Designing a minibinder against a Myxococcales serine/threonine protein kinase

Let us begin with a tryptophan. It sits on a helix at one end of our binding site, next to a sheet bearing both hydrophobic and charged side chains. The site belongs to a serine/threonine protein kinase from a Myxococcales bacterium, and our sequence may be just one domain of it.

Here is the target: MKNSLFALAVTVTAALSALQGCASVAKLDTPSGFATVPHDDTFAYRSLSAKGVVLATRTEKNDLRGNTDFWSESIDLKLTRAGYTKQADKEVTTARGLKGRQLRYAVERRGREHRYWVTVFLKDDRVVLVEAAGDSEHFGAAEATVERSIATLRVD

And here is the 66-residue starting binder: MTEEEEKDAREVLANLEDIKEPFAITYNLFGNGSISLLGLDGKSEEEQIEIVAKILRQIKEEEEKQ

A model of the two together, with the target as the first chain:
Amino acid sequence: MKNSLFALAVTVTAALSALQGCASVAKLDTPSGFATVPHDDTFAYRSLSAKGVVLATRTEKNDLRGNTDFWSESIDLKLTRAGYTKQADKEVTTARGLKGRQLRYAVERRGREHRYWVTVFLKDDRVVLVEAAGDSEHFGAAEATVERSIATLRVD
Amino acid sequence: MTEEEEKDAREVLANLEDIKEPFAITYNLFGNGSISLLGLDGKSEEEQIEIVAKILRQIKEEEEKQ
């Protein structure tokens, strides 16, 4: 009797864990000098450097059926209207062969320059966004390792 | 928590407030509302400092193992 009740409880727990493990996620290898932060409903992956550089991923439904250029150009319009200066616009290919468009920006707020990168990918019926930001000095120091991390993107 | 750790955590938190704007702009293309980069907005200042200080200590410890 005890063994049957224990086995049932274990079975239910394992099933719930399996359902959670089947959810679509967007993950990166964490760059050197960063630590992960628990994910939430908005960000599937987050990490933070000791100097406040943030790296995060999320997925969104592509209900409008836009391509990579549509979403990238929509983002660019909003950011440039908000005063962001575009510094680069380049293709990125992940280690798994997923192609995306990376937009890089700078802005000055409250006397300090900050950088923001957004890399846009399409996978199946979803838009995948990889975002990174920090003040220009510390982002600049982390730039190479952030770029390498973005190239490790896995979307399941 | 040392005085230096608290200072570093406060600087990180101040920086997060400065950099969250473009995340919110991009987020609002797909929906409405605000975002929290670390999920700390509902916590007291003291709690936020302690959480960030713990993350920074974790980073330092990881680097020392390497």

That tryptophan is the target's W71. The binder lays its first helix across the site, continues through a loop, and meets the target again with its second helix. All the structures and outcomes we discuss are computed, not measured. We compare each variant with the reference, the best design so far, which at first is the starting binder. Replacements are always in the binder.

Variant 1. We start with E21R in the first helix. The glutamate hydrogen-bonds to the target's Y84 and forms a salt bridge with R109. What this does to predicted binding is leave it about as is. The arginine faces the like charge of R109 but finds a hydrogen bond to the target's A82 backbone, which may compensate.

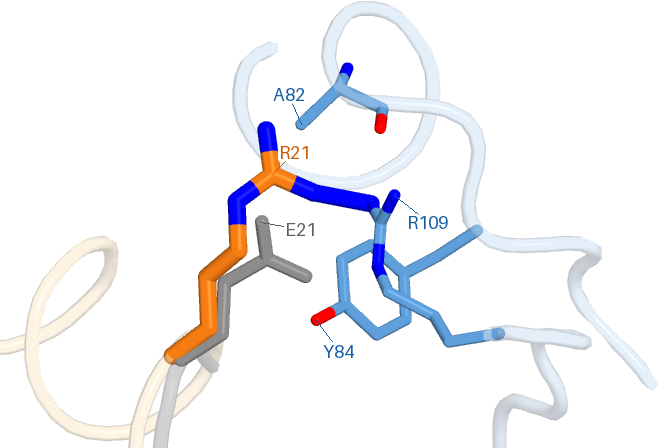
E21R beside target A82, Y84 and R109, with the old side chain gray, the new one orange and the target's residues blue. These views use one predicted model apiece and draw its polar contacts as dashes; the discussion ignores those that don't recur across predictions.

Variant 2. E21K replaces the same partner of the target's Y84 and R109. Our calculations indicate that it is roughly neutral toward complex formation. The lysine rests against R109 despite their like charges, and binder N15 gains a hydrogen bond to target R112. With both charge reversals tolerated, the original salt bridge seems dispensable.

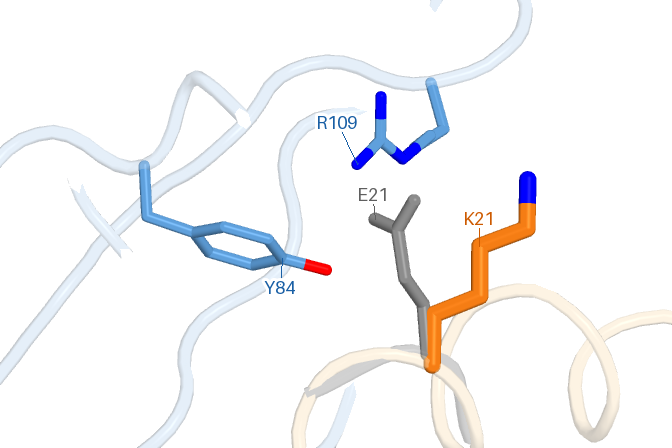
E21K with target Y84 and R109.

Variant 3. Next door, P22W replaces a proline nestled against the target's Y84 and Y116. Upon this replacement, the complex is predicted to form less readily. The tryptophan keeps both tyrosines and also reaches the target's Y105, A106 and V107. It touches more, then, but may be too bulky for the space.

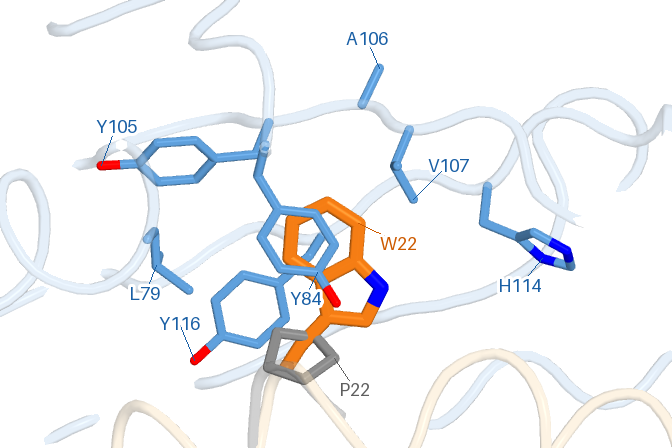
P22W amid target Y84, Y105, A106, V107 and Y116.

Variant 4. I59W takes us to the second helix, where the isoleucine fits against the target's G33, F34, A35, S49 and A50. With the reference as the baseline, it sharply lowers predicted affinity. The indole hydrogen-bonds to the G33 backbone but loses S49, and binder S36 loses its backbone hydrogen bond to target R46. A large ring probably sits poorly here and shifts the binder.

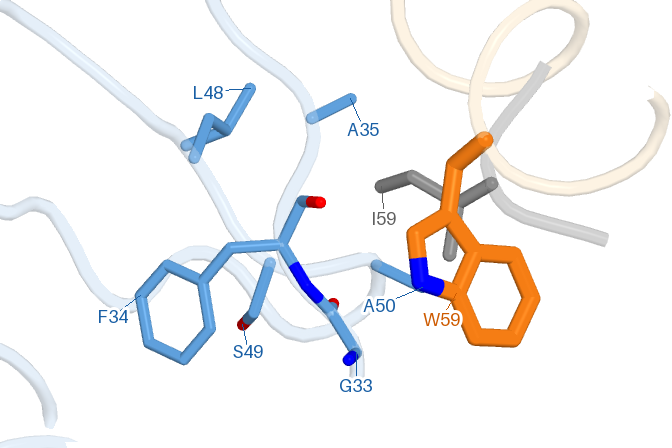
I59W against target G33, F34, A35, S49 and A50.

Variant 5. Now we pair F23Y with F30L in the first helix. F23 lies on the target's F43, Y116, E131 and A133, and F30 on E60, W71, V127 and L129. What the pair does to modelled binding is weaken it. The tyrosine adds hydrogen bonds to the backbone of target V54, E131 and A133, while the leucine keeps the old neighbors. Burying a hydroxyl may be costly, or leucine may fill its space less well; we cannot separate the two.

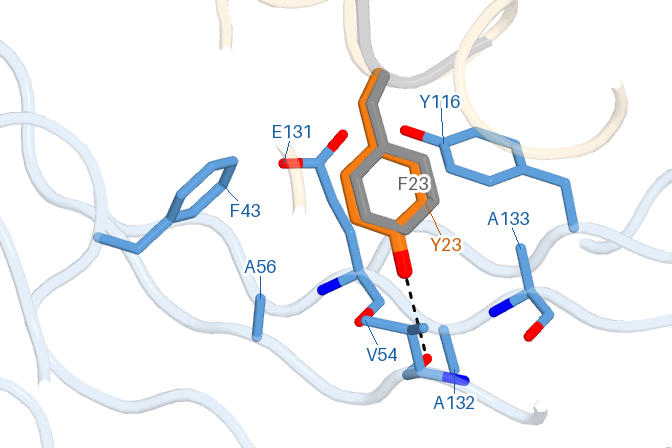
F23Y among target F43, V54, Y116, E131, A132 and A133.

Variant 6. D18E comes with F30H. Binder D18 forms a salt bridge with the target's R110 and touches H114, while F30 occupies the patch by W71. Our calculations indicate that the pair disfavors complex formation. The glutamate switches to target R112 and hydrogen-bonds to H114, but the histidine has no lasting contact. A polar ring plausibly suits this greasy patch badly, though D18E may also contribute.

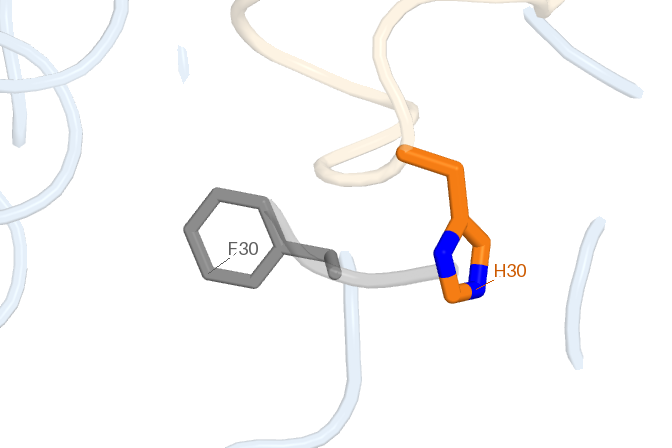
F30H, with the old binder superimposed on the new pose and no target residue near enough to draw.

Variant 7. Consider V12A with I59Q. V12, in the first helix, touches the target's L48 and G52, and I59 lies between the G33–A35 stretch and S49 and A50. Upon these replacements, the modelled complex forms far less readily. The alanine only grazes G52, the glutamine loses S49 and A50, and the backbone bond from binder S36 to target R46 disappears. Both replacements give up hydrophobic packing, so either could be responsible.

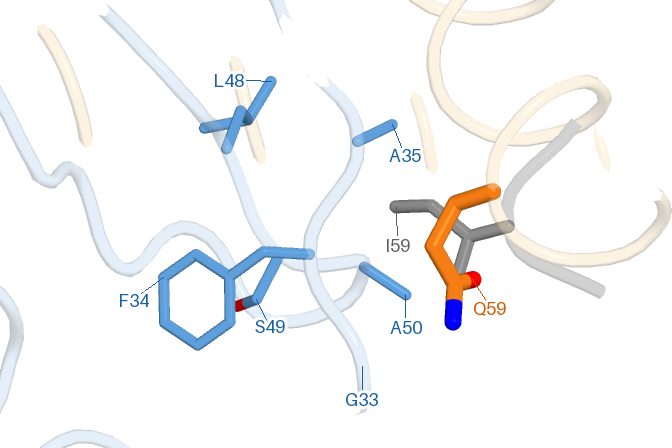
I59Q near target G33, F34, A35, S49 and A50.

Variant 8. Here we have A14E in the first helix and L38M in the loop. A14 has no steady partner, and L38 touches the target's V37. Together they keep predicted affinity near baseline. The glutamate forms a salt bridge with target R112, and the methionine extends to R46, L48 and V54. Binder S36 loses its bond to R46, however, so gains and losses may cancel.

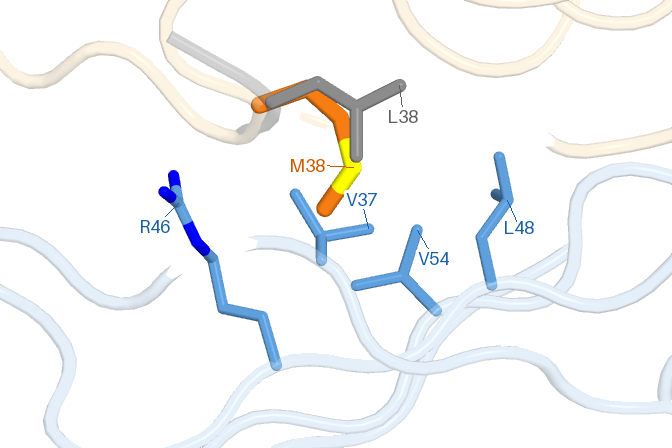
L38M with target V37, R46, L48 and V54.

Variant 9. L16F changes a first-helix leucine that merely brushes the target's L48, G52 and V54. What it does to predicted binding is weaken it. The phenylalanine only skims V54, and binder I19 loses touch with target H114. Perhaps the ring disturbs neighboring side chains without finding a pocket of its own.

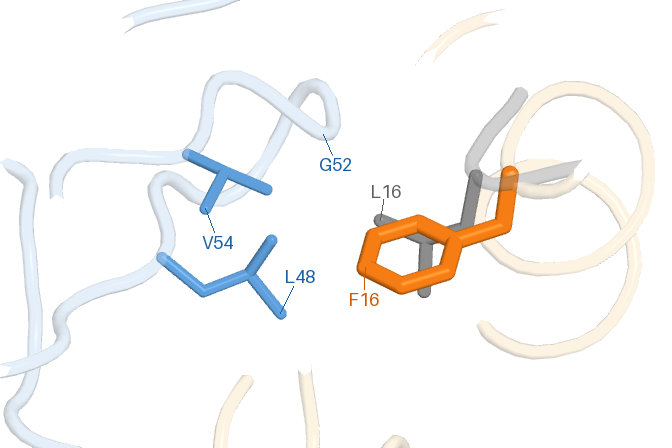
L16F near target L48, G52 and V54.

Variant 10. F30Y, on its own, adds a hydroxyl to the ring that meets the target's E60, W71, V127 and L129. Our calculations indicate that it disfavors complex formation. The tyrosine keeps E60 and W71 but loses V127 and L129. The likely reason is that this hydrophobic floor offers a hydroxyl no partner, so the ring moves away.

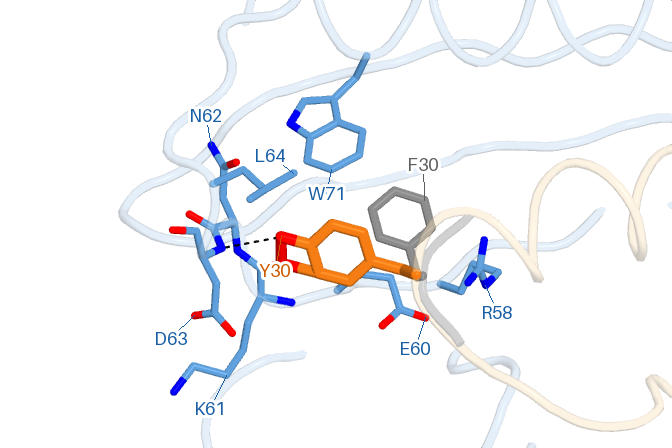
F30Y with target R58, E60, L64 and W71.

Variant 11. L16Q and I25T put polar side chains into the first helix. L16 hardly reaches the target, whereas I25 leans on its K78 and L79. Upon this pair, the complex is expected to form about as readily. The glutamine makes no steady contact, and the threonine keeps both neighbors. Apparently neither position needs a large hydrophobic side chain.

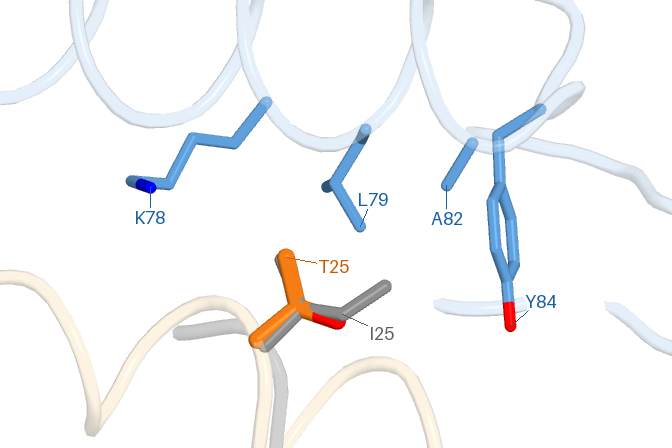
I25T beside target K78, L79, A82 and Y84.

Variant 12. F30A and L38A trim the ring by the target's W71 and the loop leucine by V37. Against the reference, they greatly lower computed affinity. A30 has no lasting contact, A38 only grazes V37 and R46, and binder L29 slips off target S74 and I75. Emptying the W71 patch is a likely cause, given the other variants at position 30, but L38A may share the cost.

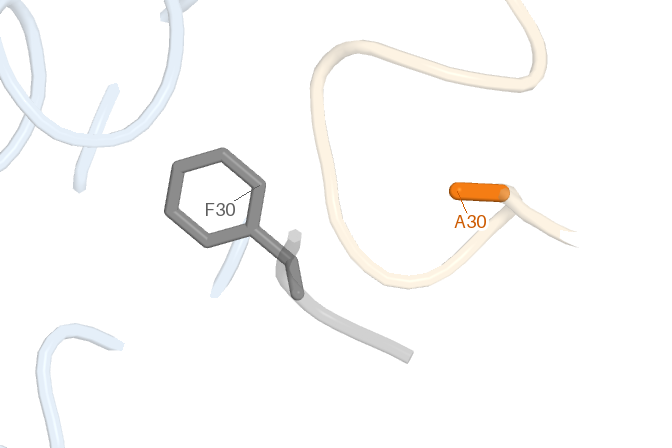
F30A, shown by overlaying the old binder on the new pose, with no target residue close enough to appear.

Variant 13. E21L comes with L56Y. E21 engages the target's Y84 and R109, and L56, in the second helix, touches A50. What these do to predicted binding is weaken it greatly. The leucine scarcely reaches either old partner, the tyrosine stays on A50, and binder V12 and I19 lose target L48 and H114, respectively. Since position 21 tolerates charge reversal, we might suspect the bulky tyrosine, but neither replacement is tried alone.

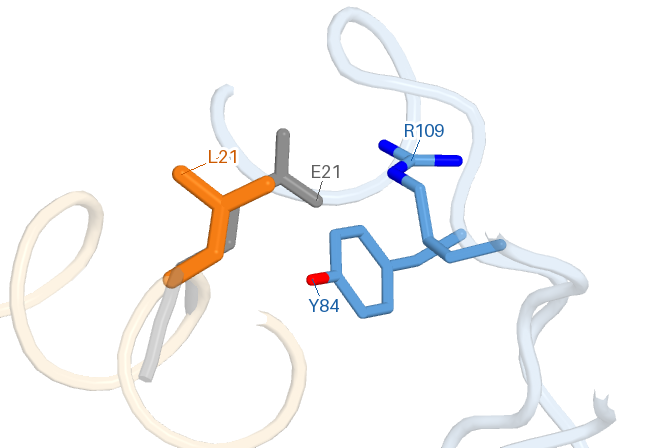
E21L near target Y84 and R109.

Variant 14. A14E returns, this time with G31N in the loop just after F30. Neither original residue has a steady target contact. Our calculations indicate that the pair favors complex formation, and it becomes the reference. N31 hydrogen-bonds to the target's E60, while E14 has no steady partner. That new bond at the rim of the W71 patch is a plausible explanation, although G31N is never tested alone.

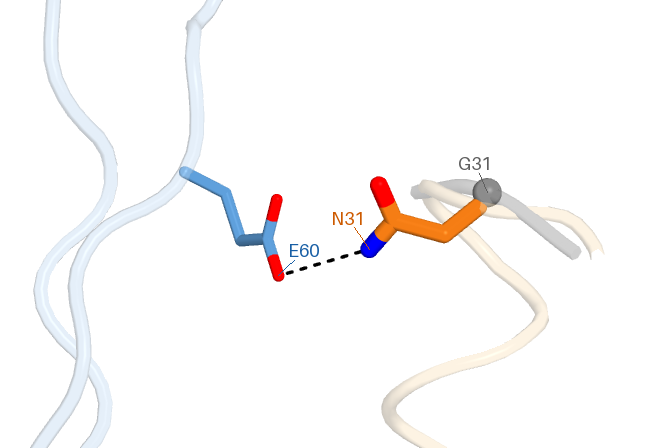
G31N with target E60.

Variant 15. On this new reference, P22G removes the proline ring lying against the target's Y84 and Y116. Upon this replacement, the modelled complex forms about as readily, and we keep the proline. The glycine backbone hydrogen-bonds to both tyrosines, perhaps making up for the lost packing. This position seems to accept shrinking more easily than growth.

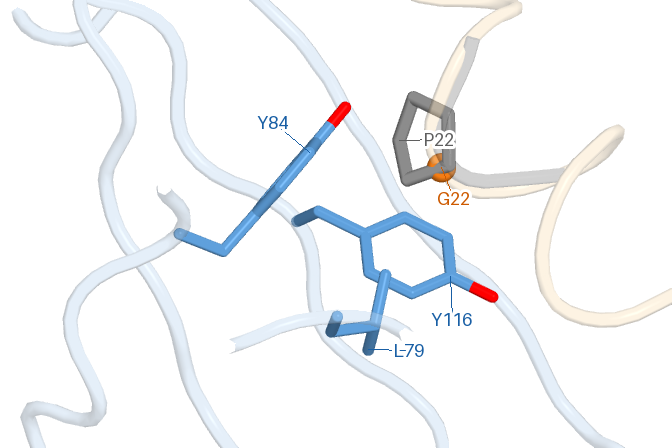
P22G beside target L79, Y84 and Y116.

Variant 16. S36D changes a loop serine that forms a backbone hydrogen bond with the target's R46. With the reference as the baseline, it raises predicted affinity, so we carry it forward. The aspartate keeps that bond and adds no contact. Elsewhere, binder E14, N15 and D18 gain contacts with target R110, R112 and R109, respectively, while I19 loses V54 and H114. Negative charge near R46 may help, but the local contacts do not explain the gain.

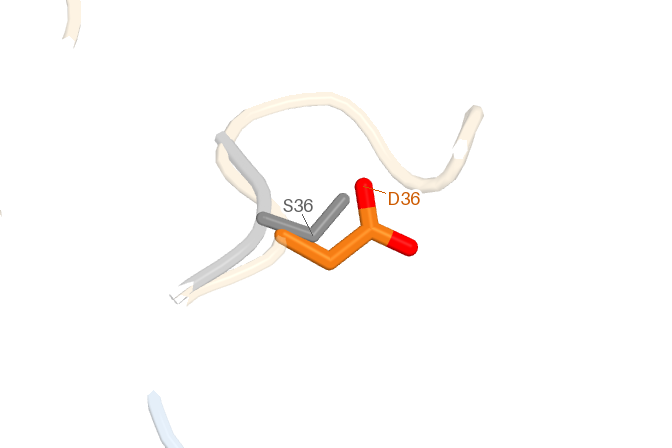
S36D, with no target residue within drawing range.

Variant 17. Q58K replaces a second-helix glutamine that just grazes the target's A35. What it does to expected binding is leave it essentially as is, and the reference stands. The lysine settles against A35, a peripheral contact that seems to add little.

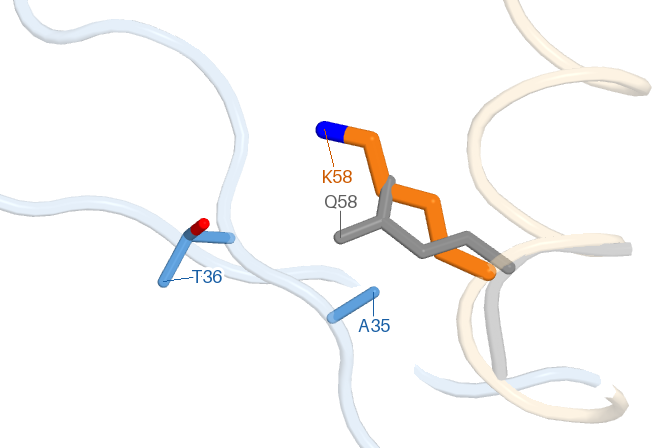
Q58K next to target A35 and T36.

The best design overall is variant 16, carrying A14E, G31N and S36D. It is predicted to bind better than the starting binder, and its interface is modelled with confidence.

Here is its sequence: MTEEEEKDAREVLENLEDIKEPFAITYNLFNNGSIDLLGLDGKSEEEQIEIVAKILRQIKEEEEKQ

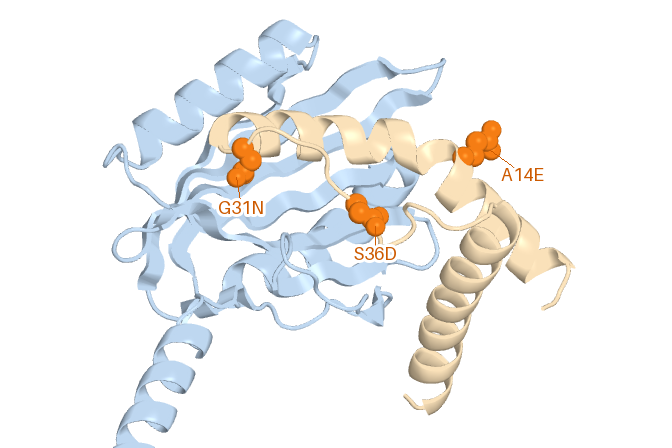
The final complex, with the target pale blue, the binder pale orange and the side chains that differ from the start as orange spheres.

So what does this target want? The predictions favor phenylalanine at binder position 30, against the target's W71, V127 and L129, and a compact hydrophobic residue such as isoleucine at 59, between F34 and A50. Every variant that changes either fares worse. The best design also retains F23 on the target's sheet, V12 by L48, L56 by A50 and the loop's backbone bonds to R46, though their separate contributions are untested.

Around that core, the predictions favor asparagine at binder position 31, within reach of the target's E60 and tested together with glutamate at 14, and aspartate at 36. Position 21 accepts either charge, 22 suits a small residue, and 16, 25 and 58 tolerate polar side chains. What the predictions advise against is a large aromatic ring at 16, 22 or 59, a polar group on the ring at 30, and the assumption that touching more of the target means higher predicted affinity.